# Fitting a minibinder to a bacterial PIN-like domain

The binder covered a largely helical surface of a bacterial PIN-like domain-containing protein, made of an aromatic-rich helix, the loop leading into it and a neighbouring helix. All structures and binding effects described here were computed, not measured.

Target sequence: MRTNYVLIDFENVQPERLAVLAKDHFKILVFVGANQSKLVFDTVSVIQQLGDKAQYIKIAGSGPNALDFHIAFYIGQLAASDPTGFFHIISKDKGFDPLIQHLKDKKIFAARTEQVVREFR

Starting binder, 63 residues: MSEEIKKMNRPELIVELADLGMAAMRETGKEIPMPPFPGQDEKDLDIIREYIIEGYEELRKKQ

Structure prediction before any mutation:
Amino acid sequence: MRTNYVLIDFENVQPERLAVLAKDHFKILVFVGANQSKLVFDTVSVIQQLGDKAQYIKIAGSGPNALDFHIAFYIGQLAASDPTGFFHIISKDKGFDPLIQHLKDKKIFAARTEQVVREFR
Amino acid sequence: MSEEIKKMNRPELIVELADLGMAAMRETGKEIPMPPFPGQDEKDLDIIREYIIEGYEELRKKQ
Repeated sequence: MRTNYVLIDFENVQPERLAVLAKDHFKILVFVGANQSKLVFDTVSVIQQLGDKAQYIKIAGSGPNALDFHIAFYIGQLAASDPTGFFHIISKDKGFDPLIQHLKDKKIFAARTEQVVREFR
Repeated sequence: MSEEIKKMNRPELIVELADLGMAAMRETGKEIPMPPFPGQDEKDLDIIREYIIEGYEELRKKQ
């Protein structure tokens, strides 16, 4: 079974969509900004419900560039450790599209979607 | 090499940072956390450029 990695900004989590991924073949990386000053209870609750399938990654630094660079660096490391994984970046930022194509050129399955969807499998 | 990285724009640096992460994992077998970046403007991109240059230099020394 191919592991599907979901890389998503905490601020963009839709709890009802994320809850559907409570299956063995998903690993969810939730990036949290350095200046995050509040928690959305439903979001934290669904991440807790996912247990060891989900992890928080605290972004060192702030601003939109910090998020992008953290996602890129972690995808690179994950792809090296699990070359058969499928890497999903949940973002409206088309600036990831060159990275997606770069990964595809290396035969690494990757996609960008604007929201978590049931059809990642 | 370092001159090419100094000219890279944000999408190119995103790609290069992913390649550095891939290379670091292949060489060390360990997940390496991202260092803090301010992330606010073009001067912040120089921090990323320097990190990538130094990262490849460190990996080259381990060959």

The target's loop ran from A60 to N65, its aromatic helix displayed F69, F73 and Y74, and its neighbouring helix offered L99, H102 and K106. The binder met them with its second and third helices and the loop between. Below, residues numbered 60 or higher are the target's, and lower numbers are the binder's. Each candidate was made from the best design so far and compared with it.

## 1. L17F, P35Q and Y51L

Making L17F, P35Q and Y51L left predicted binding about the same, and they were not kept. In the second helix, F17 lay against target F69 and F73 as leucine had. Loop position 35 still grazed A60, while position 51 lost only a marginal contact with F73.

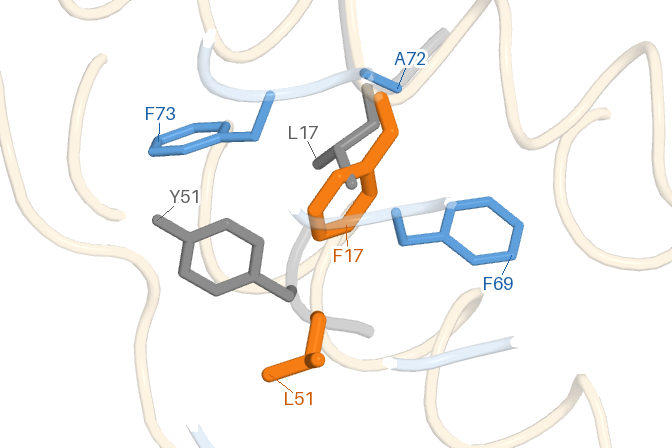
L17F and Y51L near target F69, A72 and F73, with old side chains gray, new ones orange and target residues blue. In every panel, a dashed line is a polar contact in that particular model; the discussion ignores those that don't recur across predictions.

## 2. I14A, M22Q and K30A

I14A, M22Q and K30A produced no clear predicted change and were set aside. The small A14 kept target F69 but lost L99. Q22 still rested on G76 and A80 and now hydrogen-bonded to K106, which also formed a salt bridge with binder D19. These polar contacts may have offset lost packing.

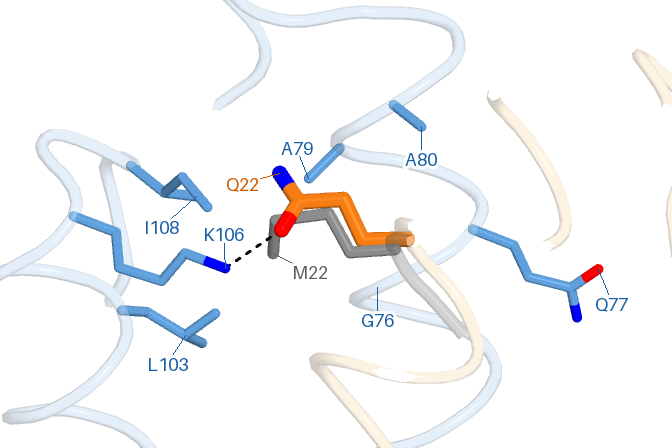
M22Q among target G76, A80 and K106.

## 3. L20F, A24S and D44E

L20F, A24S and D44E gave a predicted gain and were carried forward. In the third helix, D44 had made no lasting contact, whereas glutamate, one carbon longer, reached target N65 and hydrogen-bonded to it. F20 replaced leucine against F73, which binder Y51 now also pressed against. S24 stayed off the interface. Either the longer reach or the aromatic pairing could have helped.

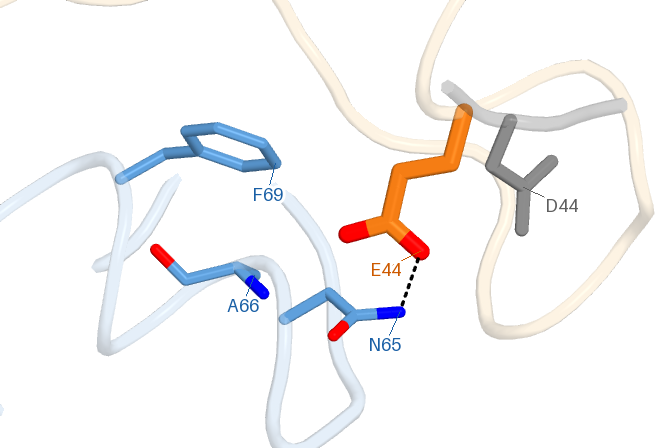
D44E beside target N65, A66 and F69.

## 4. M34K and P35R

A large predicted loss followed M34K and P35R, so both were discarded. From the binder's loop, M34 had nestled against target F69, H70 and F73, but neither new residue held a contact. Nearby E31 and I32 also lost their hold on Y74, F73 and Q77. Placing positive charges where methionine had covered aromatic rings probably dislodged this stretch.

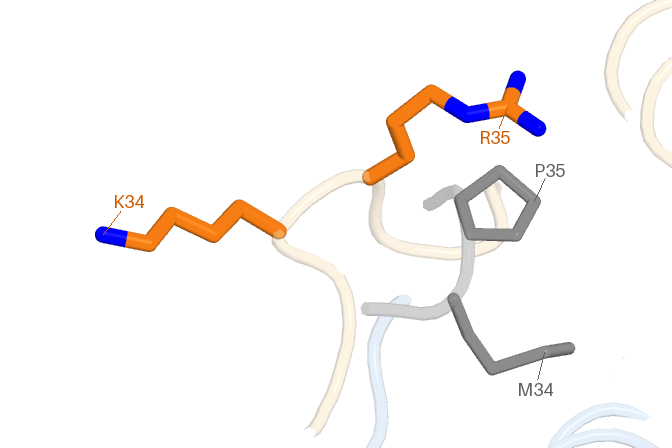
M34K and P35R, with the old binder laid onto the new pose.

## 5. R10M, L45Q and I48E

The candidate with R10M, L45Q and I48E was dropped after a large predicted loss. Methionine could not reproduce arginine's salt bridge to target D68, and the hydrogen bond to N65 went too. In the third helix, Q45 left F69, while E48 set a charged side chain against that nonpolar ring. Any of these could have been costly.

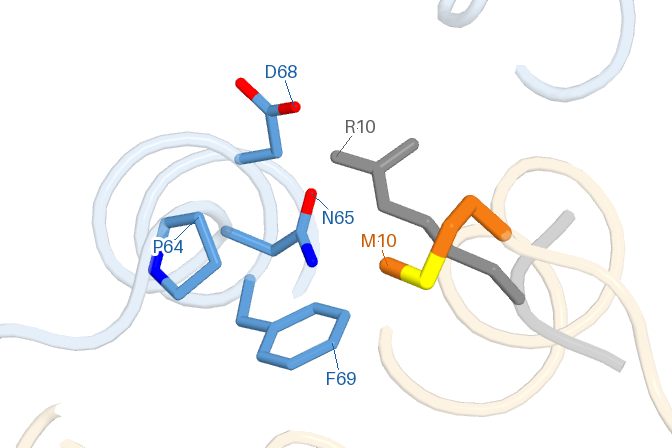
R10M near target N65, D68 and F69.

## 6. I32R and F37L

With I32R and F37L came a predicted gain, making this the best design so far. R32 preserved the packing against target F73 and the backbone hydrogen bond to Q77, presumably using its long stem in place of isoleucine. L37 kept the backbone bond to A60 and the packing on A66 and F69, though not on A60 and G61. The contacts do not explain the gain.

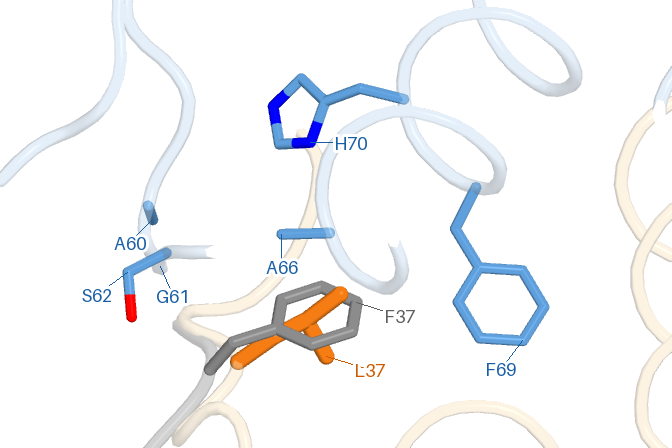
F37L near target A60, A66 and F69.

## 7. V15L, P36Y and G39S

V15L, P36Y and G39S were adopted, having brought a predicted gain. Where valine had met only target H102, the longer L15 also reached L99. Y36 settled on G61, while S39 merely brushed the target's loop. Binder L37 added a backbone hydrogen bond with G63, D41 met P64, and D19 formed a salt bridge with K106. Closer pairing of the two loops may have contributed.

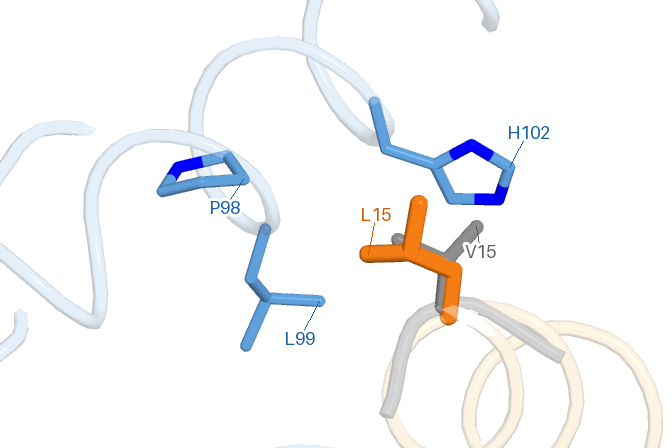
V15L beside target P98, L99 and H102.

## 8. L13M, I14V and F20S

Together, L13M, I14V and F20S caused a large predicted loss and were rejected. M13 only skimmed target F69, and S20 only skimmed F73, where their predecessors had packed. V14 kept F69 and exchanged D68 for L99. The likeliest cost was that the second helix covered both rings less fully.

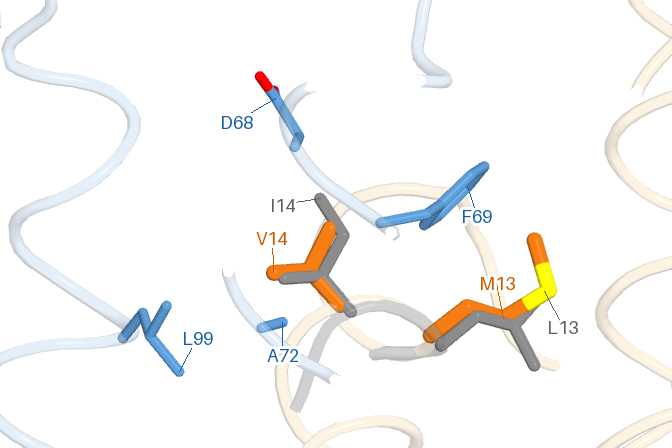
I14V and L13M near target D68, F69 and L99.

## 9. P11T and E31P

Neither a predicted gain nor a loss emerged from P11T and E31P, which were not retained. T11 gave the second helix a new contact with target P98, while P31 gave up glutamate's hydrogen bond and packing with Y74. The effects may have cancelled, or both may have been small.

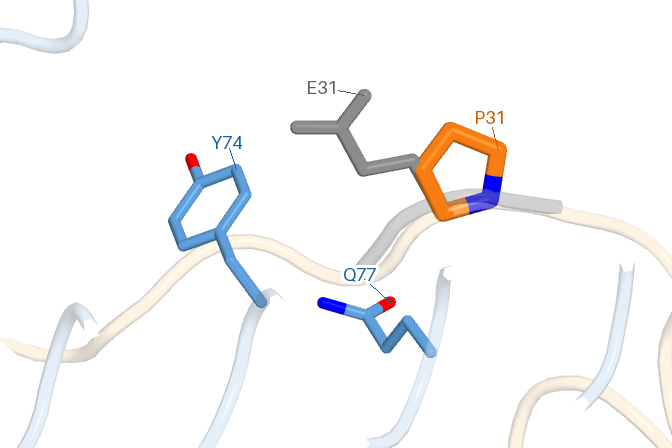
E31P near target Y74 and Q77.

## 10. L15H, R32N and I48M

L15H, R32N and I48M led to a predicted loss and went no further. H15 kept target L99 and H102 and added P98, N32 preserved arginine's contacts, and M48 stayed on F69. Binder E31 lost its hydrogen bond to Y74, but candidate 9 had tolerated that, so the contacts leave this result unexplained.

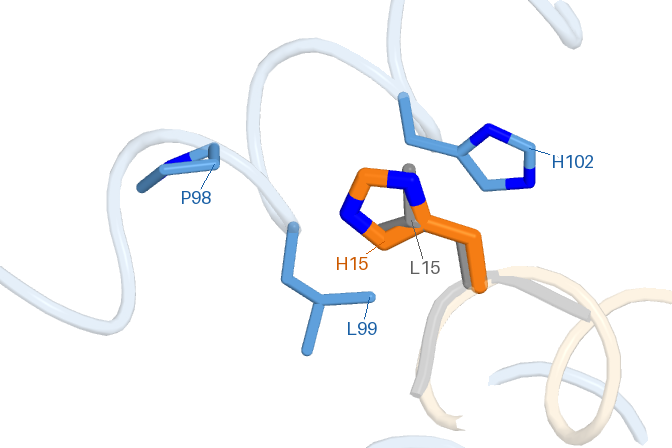
L15H beside target P98, L99 and H102.

## 11. L17W, M22Y and P38S

The predicted loss from L17W, M22Y and P38S was large, and none was kept. W17 remained on target F69 and F73, and Y22 traded K106 for A79. Farther away, binder L37 lost its backbone bond with G63, and D41 lost P64 and N65. Two bulky rings may have shifted the binder, or removing proline may have loosened its loop.

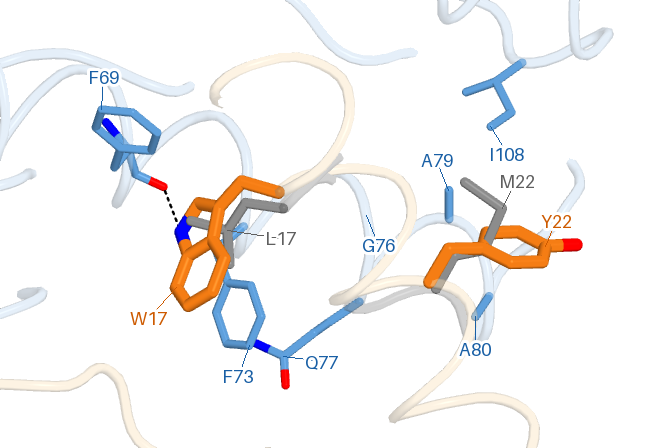
M22Y and L17W along target F69, F73, G76 and A80.

## 12. L15Q and L45F

Predicted binding held roughly steady with L15Q and L45F, so the best design so far stood. Q15 kept target H102 but released L99, which binder I14 picked up. F45 stayed on F69 and added N65, although D41 lost its contacts with the target's loop. Position 45 apparently had room for a larger nonpolar residue.

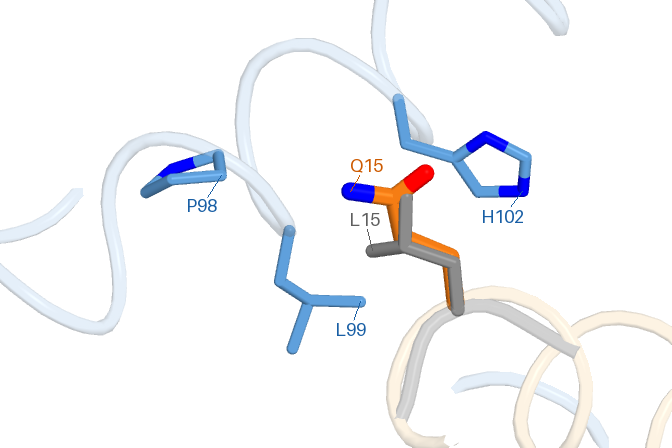
L15Q near target P98, L99 and H102.

## 13. I14L, L15M and L37R

I14L, L15M and L37R incurred a large predicted loss and were discarded. Both helix positions stayed in contact with the target. L37, however, had made backbone hydrogen bonds with target A60, S62 and G63 while resting on A66 and F69, and R37 kept none of this. A charged side chain probably suited that nonpolar site poorly and drew the backbone away with it.

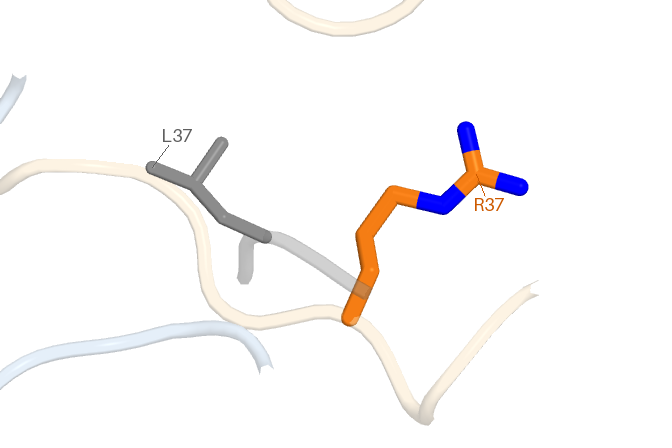
L37R, with the old binder laid onto the new pose.

## 14. P33M and L37F

P33M and L37F resulted in a predicted loss and were left behind. M33 hardly reached the target. F37 touched more of it than leucine had, but kept backbone bonding only with A60, and binder L13 lost F69. Alongside candidate 6, this suggested that leucine fitted better, although neither candidate changed position 37 alone.

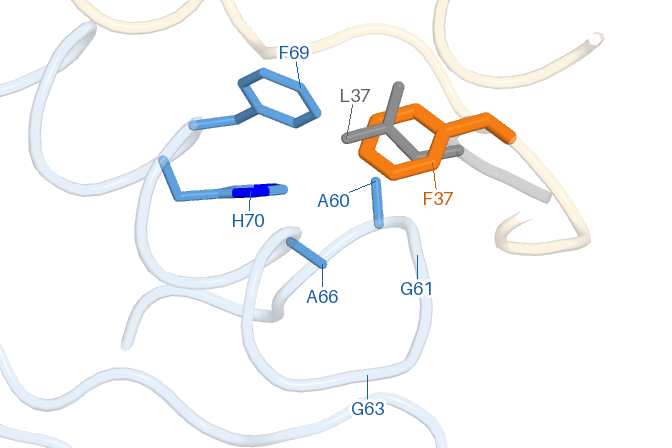
L37F among target A60, G61, A66, F69 and H70.

## 15. L13F, L37R and D41I

Combining L13F, L37R and D41I produced a large predicted loss, and the candidate was dropped. It could not be placed reliably on the target, so its contacts are unknown. Previously, L13 had met target F69, L37 had paired with the target's loop, and D41 had hydrogen-bonded to N65. L37R, shared with candidate 13, was a plausible but unproven cause.

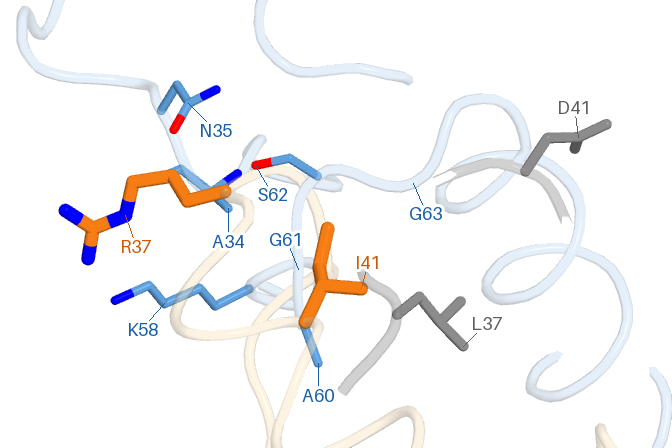
L37R and D41I laid onto the earlier design's pose, near target A60, G61, S62 and G63.

## 16. I14L, L15F and E44D

I14L, L15F and E44D made no appreciable predicted difference and were not adopted. L14 kept target D68 and F69, and F15 added P98. The shorter D44 still hydrogen-bonded to N65 but lost glutamate's bonds to the backbone of N65 and A66. Either those bonds mattered little or packing elsewhere compensated.

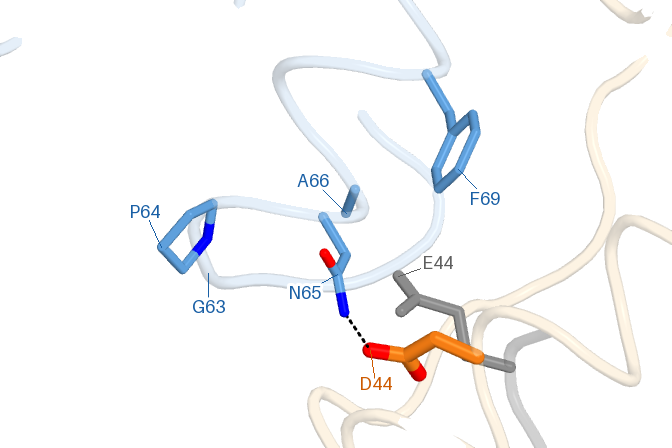
E44D near target P64, N65 and A66.

## The final design and what the target wants

Candidate 7 was the best overall, with a large predicted gain over the start and a confidently modelled interface. It carried V15L, L20F, A24S, I32R, P36Y, F37L, G39S and D44E.

Final sequence: MSEEIKKMNRPELILELADFGMASMRETGKERPMPYLPSQDEKELDIIREYIIEGYEELRKKQ

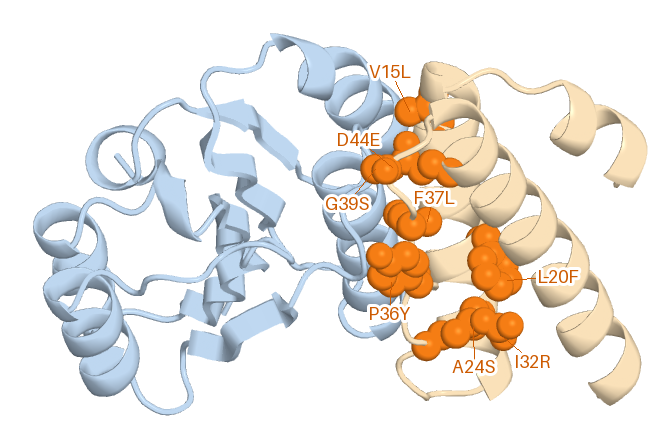
The final complex, with the target pale blue, the binder pale orange and side chains that differ from the start as orange spheres.

Because substitutions came in groups, preferences at single positions are inferences. The predictions favored nonpolar cover over target F69 and F73, supplied by binder L13, L17, F20, M34, L45 and I48. They also favored leucine at 37, with its side chain on A66 and F69 and its backbone paired with the target's loop. Around this core, the favored design placed acidic D41 and E44 by target N65, D19 by H102 and K106, and arginine at 10 and 32. Positions 14 and 15 accepted several side chains.

The predictions disfavored positive charge at 34 or 37, and combinations that put small polar or charged residues at 20, 45 or 48. Enlarging 17 and 22 together while removing P38 also accompanied a large predicted loss. Overall, they favored keeping the two rings covered and the two loops paired over simply adding bulk.